Target, regulator of nucleoside diphosphate kinase from Sphingobacteriaceae: MNTQPLIVIQRELDILKRYLQESILTDLNKKNLSSQLASAKVVNEDELPADAIGLNSLVHVQECQSGQNFIFQIVLPAMADVRKKRVSVFAPIAIALLGYRKGSSASWEMPGGVQEFEILKVSKIALEQEV

Starting antibody Fv: VH: QVQLVQSGAEVKKPGASVKVSCKAFGYTFTDYAIHWVRQAPGQGLEWVGWITGFDGNTKYAQKFQGRVTMTRDTSISTAYMELSRLRSDDTAVYYCARVQFDLWGRRSEVWGQGTMVTVSS VL: DIQMTQSPSSVSASVGDRVTIACRASQDISNNLNWYQQRPGKAPQLLIYAATSLQSGVPSRFSGSGSGTDFTLTINSLQPEDFATYYCQQSYSTPSTFGGGTKLEIK

Modelled complex:
Amino acid sequence: MNTQPLIVIQRELDILKRYLQESILTDLNKKNLSSQLASAKVVNEDELPADAIGLNSLVHVQECQSGQNFIFQIVLPAMADVRKKRVSVFAPIAIALLGYRKGSSASWEMPGGVQEFEILKVSKIALEQEV
Amino acid sequence: QVQLVQSGAEVKKPGASVKVSCKAFGYTFTDYAIHWVRQAPGQGLEWVGWITGFDGNTKYAQKFQGRVTMTRDTSISTAYMELSRLRSDDTAVYYCARVQFDLWGRRSEVWGQGTMVTVSS
Amino acid sequence: DIQMTQSPSSVSASVGDRVTIACRASQDISNNLNWYQQRPGKAPQLLIYAATSLQSGVPSRFSGSGSGTDFTLTINSLQPEDFATYYCQQSYSTPSTFGGGTKLEIK
Repeated sequence: MNTQPLIVIQRELDILKRYLQESILTDLNKKNLSSQLASAKVVNEDELPADAIGLNSLVHVQECQSGQNFIFQIVLPAMADVRKKRVSVFAPIAIALLGYRKGSSASWEMPGGVQEFEILKVSKIALEQEV
Repeated sequence: QVQLVQSGAEVKKPGASVKVSCKAFGYTFTDYAIHWVRQAPGQGLEWVGWITGFDGNTKYAQKFQGRVTMTRDTSISTAYMELSRLRSDDTAVYYCARVQFDLWGRRSEVWGQGTMVTVSS
Repeated sequence: DIQMTQSPSSVSASVGDRVTIACRASQDISNNLNWYQQRPGKAPQLLIYAATSLQSGVPSRFSGSGSGTDFTLTINSLQPEDFATYYCQQSYSTPSTFGGGTKLEIK
């Protein structure tokens, strides 16, 4: 019910806007993303909260109905690597999470149905320091 | 190779408690939750609740709230379900299952063999 | 809680017959619907997930259809080993709930 505005820098805002404009989206995903973009707070990089998800964030999420946990880093497509748990910023799960903060939940409709993720931890680390 | 192995059958009197174990093999226990589902003789499947392997978070069906406790021991990849103040209508086979999630949704591909719990005077 | 209503509660059919089993959700669950087969004395086994997707190793005579609130499991050309009870399950929200089951008896 009560949703907090996304907090992003301009780069992530542009990614989300392009995704909305250029992707084939379900009605639910289109409505949610449009609403989130309309209320998004755009900040400078040095003003971005440490727990806001953006490019290079290491995120830990839990899928709310199964209890399954995922830890991965959001990266540019050229750096994506499944073996290193690096997920492209253009992947559906990354799009669903950009701009959200620790302690909130994001919902996204996937081919297998609507999925809800609780954001348990967010941090930023250099790629070579990933644990 | 993914497998769930449950403890053996139990016979209990009304008012007692039972604790069923579910040991996991062949996967990273802390990545998944263990779900518990029961089935009374001749009846359908009823979801009891789940416990996450990672942080031990639990969710229980309203019917069992206050009588069920789920725990886990990550060092031996084992989940437990304890049901207290047993009644004769708690007589059922209790299954554990690992629910997996991906782009294709949530589903239970792996089930334990079941544990018969009989509650009788 | 999302209520799952499954029909019929039992069906008697012959080898070679086509059988359909219906499942209705009390609210829109998109395609978050699974089908399980349970043989006597055994744990349930996944047949169909995401309403229409066949689990690996499941014979192609099984198929699922539907979305939203109304779903169907179809078994084309029944075989003797299909004697079992079938359950639908919504996986849309917690608590995950099952239909009441359909017992398939082969004559």

Numbering is sequential along each chain. Antibody residues are marked VH or VL, and unmarked residues are the target's. The site centres on the C64–S66 and M110–G113 loops and their flanking strands. Initially, CDR-H1 and CDR-H2 cover the region around G67, VL reaches Q65 and E109–V114, and CDR-H3 spans both loops.

Nothing here is measured in a lab: the structures and the effect of every mutation are computed predictions. Each step mutates the parent, meaning the best design so far.

## Step 1: VH K59T/L103G

In this model, VH K59T/L103G appears to leave the antibody far worse at binding, so the parent stays. In the parent, VH K59 hydrogen-bonds to the C64 backbone, while VH L103 rests against M110 and pairs backbones with G112. The variant cannot be placed reliably. Glycine may cost hydrophobic contact and loosen CDR-H3, but either mutation could be responsible.

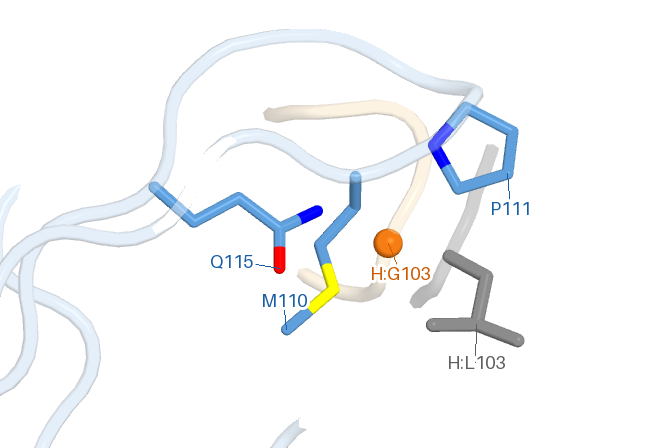
VH L103G overlaid on the parent's pose near M110, P111 and Q115, with the old side chain gray, the new residue orange and the target blue. Each close-up shows one of several predicted models, with close polar atoms joined by dashes; the text goes by what most predictions agree on, which may be fewer bonds.

## Step 2: VH V99D

The VH V99D variant is predicted to be a far worse binder than the parent and is dropped. VH V99 sits against S66, and with aspartate no dependable complex emerges. The likely problem is burying a charge where a small nonpolar group fits.

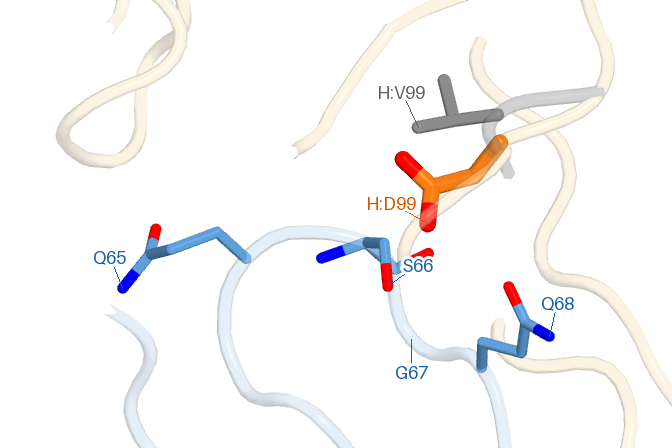
VH V99D overlaid on the parent's pose, beside Q65–Q68.

## Step 3: VH R106D and VL Y92P

Following VH R106D and VL Y92P, the modelled complex shows severely impaired binding, and neither is kept. VH R106 starts out with a salt bridge to E63 and a hydrogen bond to the backbone of V114, a residue that VL Y92 also touches. The new geometry is uncertain. Aspartate could repel E63 and proline could distort CDR-L3, but their effects cannot be separated.

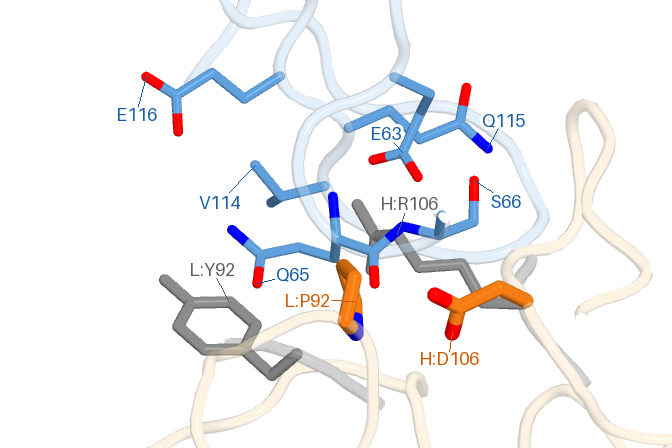
VH R106D and VL Y92P overlaid on the parent's pose, with E63, Q65, S66 and V114–E116.

## Step 4: VL S30Y/T94I

For VL S30Y/T94I, the predicted outcome is a gain of affinity, making this the new parent. VL Y30 trades the serine's hydrogen bond to E109 for packing against L28 and V114. VL I94 keeps its backbone hydrogen bond to Q65 and replaces the threonine's side-chain bond with packing. Elsewhere, VH K59 lets go of C64. Covering the nonpolar L28/V114 patch plausibly helps, though neither mutation is tested alone.

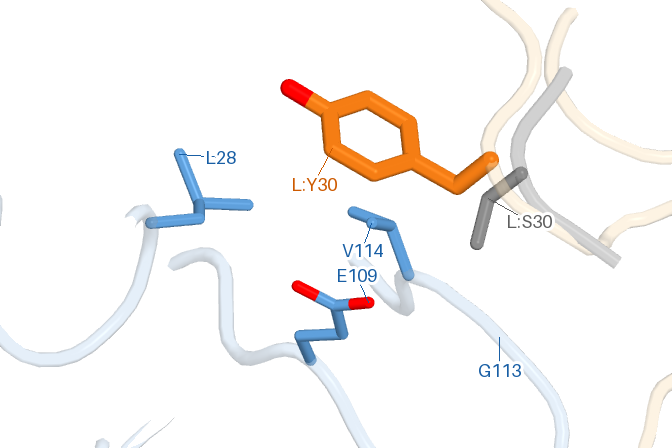
VL S30Y with L28, E109, G113 and V114.

## Step 5: VH N57G and VL Y92R

VH N57G with VL Y92R amounts to a predicted setback, and the parent stands. Glycine removes VH N57's marginal contact with Q62. VL R92 still lies against V114 and adds a hydrogen bond to its backbone. CDR-H2 gains bonds to Q65 and N69, but CDR-H3 loses contacts with P111, G112 and V114. New hydrogen bonds evidently do not guarantee a better design.

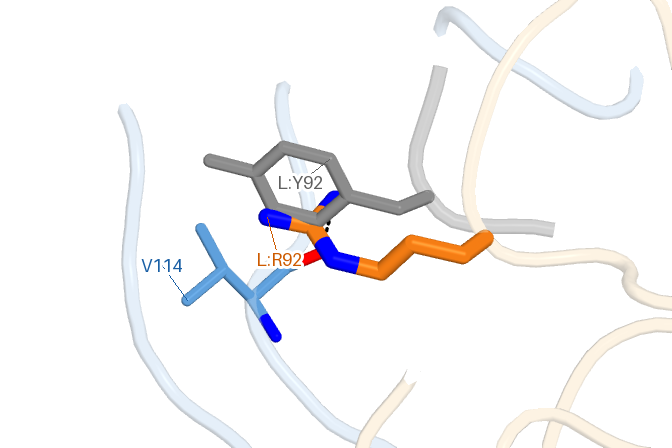
VL Y92R beside V114.

## Step 6: VL N32H

Predicted affinity after VL N32H is sharply reduced, so asparagine stays. VL N32 fits against G113 and hydrogen-bonds to the V114 backbone, whereas the histidine variant finds no convincing placement. A ring may be too bulky this close to the target's main chain.

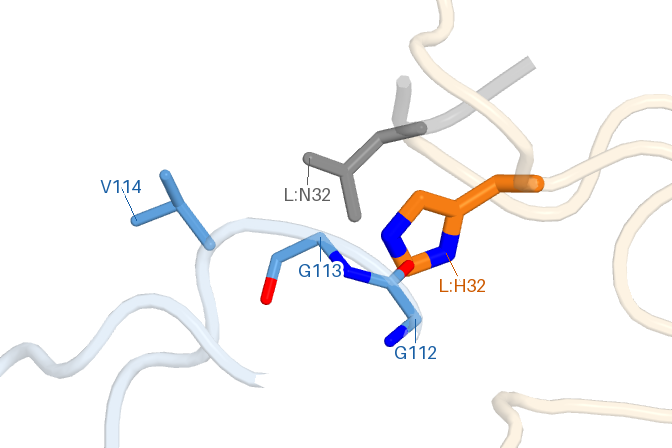
VL N32H with G112, G113 and V114.

## Step 7: VH G105S and VL N31G

In this model, VH G105S with VL N31G appears to weaken binding, and both are discarded. VL N31's hydrogen bonds to the P111 and G113 backbone disappear, as does VH G105's faint touch on G112. Neither replacement makes a lasting contact. CDR-H3 also loses bonds to G112 and V114, and gains at Q62, Q65 and N69 apparently fail to compensate.

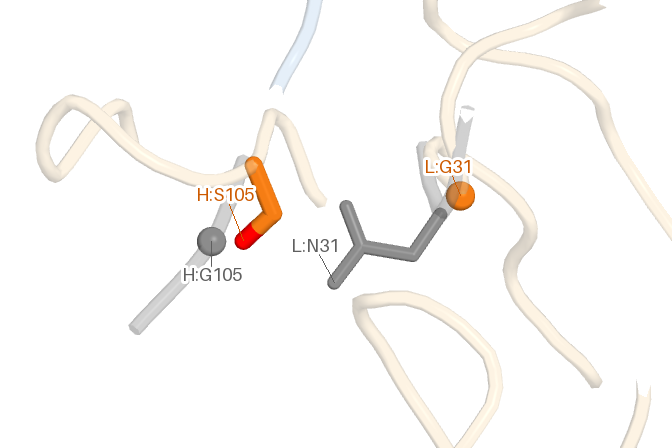
VL N31G and VH G105S, with the parent overlaid on the variant's pose and no target residue near enough to draw.

## Step 8: VH F101M/W104P and VL I94R

The variant with VH F101M/W104P and VL I94R is computed to bind far worse than the parent and is set aside. In the parent, VH F101 nestles among E63, Q68, F70, Q115 and F117, VH W104 meets P111, and VL I94 meets Q65. The variant's contacts cannot be trusted. Losing the well-surrounded phenyl ring is one suspect, but so are the proline and the added charge.

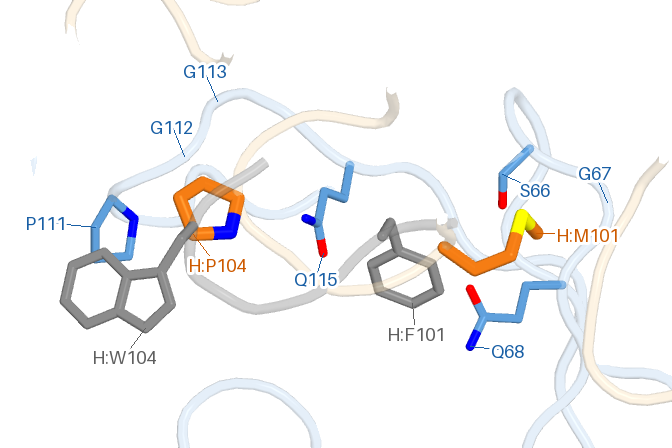
VH F101M/W104P overlaid on the parent's pose, with S66–Q68, P111–G113 and Q115.

## Step 9: VH W50M/L103Y and VL N32Y

Following VH W50M/L103Y and VL N32Y, predicted binding is badly impaired, so the parent holds. The original residues touch G67, M110 and G113/V114 respectively, and the variant has no credible docked arrangement. Crowding at VL 32 would agree with step 6, although the VH mutations may also contribute.

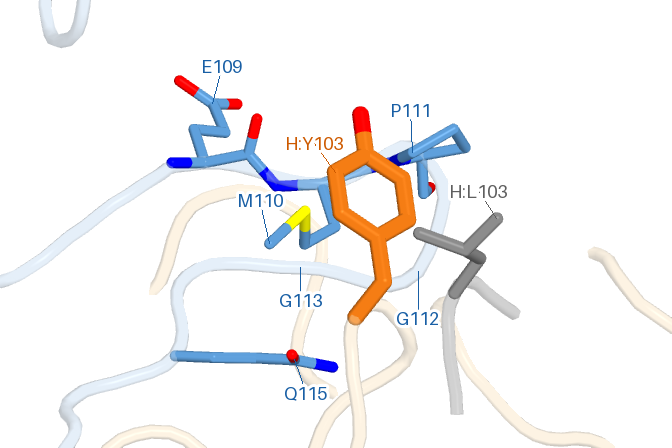
VH L103Y overlaid on the parent's pose, with E109–G113 and Q115.

## Step 10: VL S91T

For VL S91T, the prediction is essentially no change in affinity, and the parent is retained. Serine and threonine both just graze Q65, so the extra methyl group seems to have little to act on.

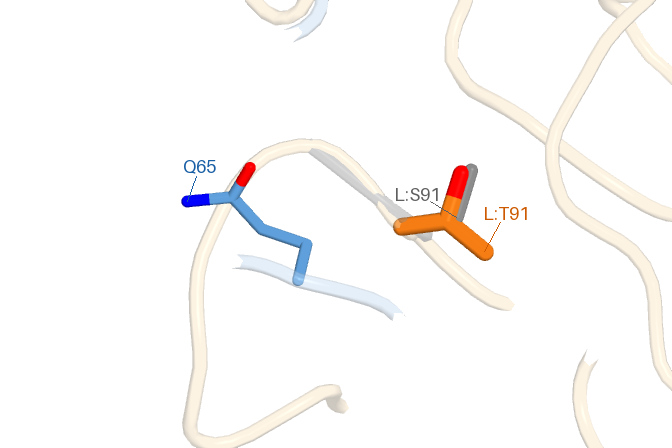
VL S91T near Q65.

## Step 11: VH W104L

VH W104L comes out as a predicted improvement and is carried forward. The tryptophan leans on P111, yet the leucine has no persistent target contact. Instead, VH W50 gains a hydrogen bond to the Q65 backbone, VL Y30 reaches G112 and VL Y92 reaches G113. Meanwhile, VH L103 loses its bond to G112, and VH R106 loses its E63 packing and V114 bond.

A smaller side chain may let the neighbouring loops settle better. However, similar CDR-H3 losses accompany the setbacks in steps 5 and 7, so the contacts do not fully explain this result.

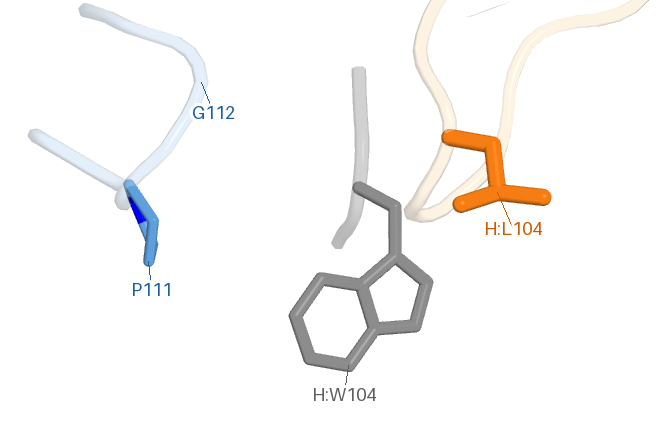
VH W104L with P111 and G112.

## Step 12: VH W50S

Computed affinity after VH W50S is greatly reduced, and tryptophan stays. VH W50 covers G67 and hydrogen-bonds to the Q65 backbone, while serine yields no reliable binding mode. Glycine leaves the target's main chain exposed to a flat ring, and serine is probably too short to fill that space.

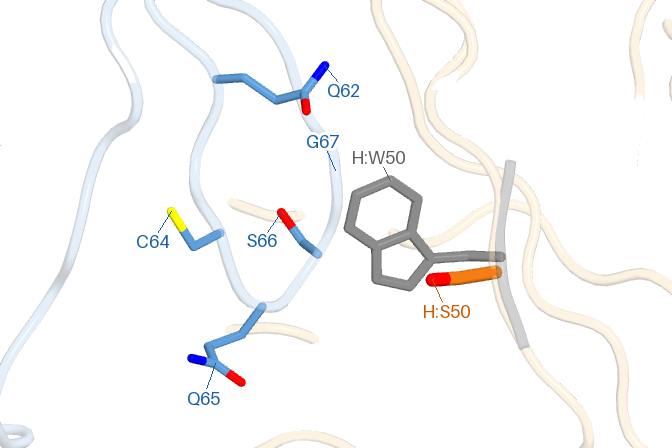
VH W50S overlaid on the parent's pose, with Q62 and C64–G67.

## Step 13: VH Q100E/S108K and VL S91T

In this model, VH Q100E/S108K with VL S91T appears to strengthen binding, and all three enter the parent. Direct contacts explain little: VH 100 skims Q68 before and after, VH 108 stays clear of the target, and VL T91 only begins to brush Q65.

The whole pose shifts, however. VH W50 and VH F101 gain packing on S66, and the latter also reaches G112, while CDR-H2 gives up contacts with Q62 and L120. VL S91T alone is neutral in step 10, which hints at the VH pair, but that test uses a different parent.

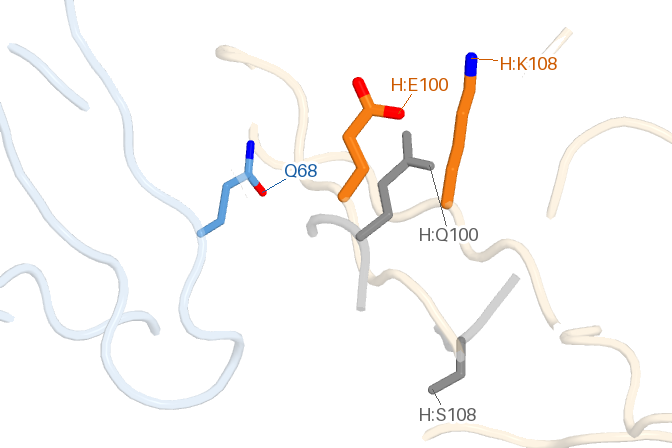
VH Q100E/S108K with Q68.

## Step 14: VH A33I and VL Y49R

The variant with VH A33I and VL Y49R is predicted to be a worse binder than the parent and is not kept. VH I33 retains the G67 contact and adds packing and a backbone bond with S66. VL R49, a framework residue, stays against G112 and bonds to the P111 backbone. However, VH H35 moves from S66 to Q65, and VH D31 loses its backbone bond with N69. The larger isoleucine may displace CDR-H1, though it is not tested alone.

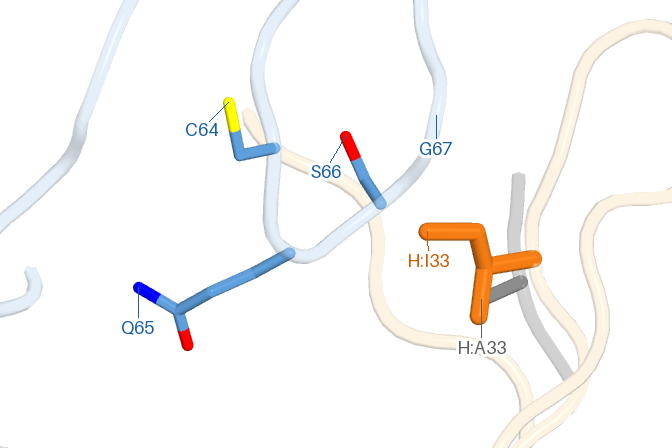
VH A33I with C64–G67, the parent overlaid on the variant's pose.

## The best design and what the target wants

The best design is that of step 13, which carries VH Q100E/W104L/S108K and VL S30Y/S91T/T94I and is predicted to bind far better than the start.

Final sequence: VH: QVQLVQSGAEVKKPGASVKVSCKAFGYTFTDYAIHWVRQAPGQGLEWVGWITGFDGNTKYAQKFQGRVTMTRDTSISTAYMELSRLRSDDTAVYYCARVEFDLLGRRKEVWGQGTMVTVSS VL: DIQMTQSPSSVSASVGDRVTIACRASQDIYNNLNWYQQRPGKAPQLLIYAATSLQSGVPSRFSGSGSGTDFTLTINSLQPEDFATYYCQQTYSIPSTFGGGTKLEIK

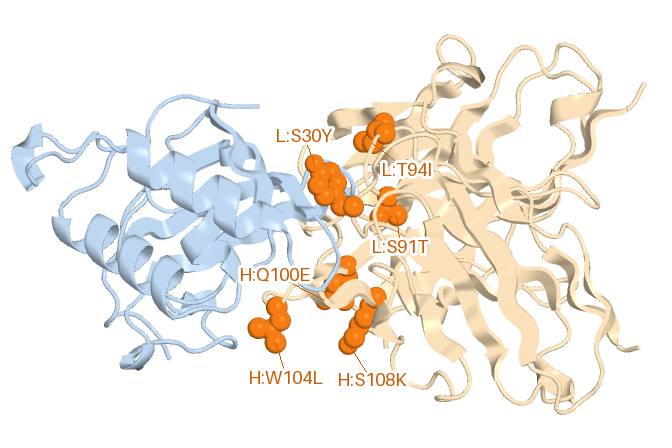
The final complex, with the target pale blue, the antibody pale orange and side chains that differ from the start as orange spheres.

The predictions favor a close fit to exposed backbone. Along Q65–N69, that means a broad aromatic at VH 50 and a small nonpolar residue at VH 99, supported by VH D31, VH A33 and VH H35. VH F101 bridges both target loops, and hydrophobic VH L103 ends up against F70 and V87. Around G112–V114, they favor a compact hydrogen-bonding asparagine at VL 32, with tyrosines at VL 30, VL 49 and VL 92 supplying packing. At VH 104, leucine is preferred to tryptophan.

The clearest things to avoid are aspartate at VH 99, a small residue at VH 50 and a ring at VL 32. Variants that put glycine or proline into the CDRs, or reverse the charge at VH 106, are also predicted to bind worse, though always alongside other mutations.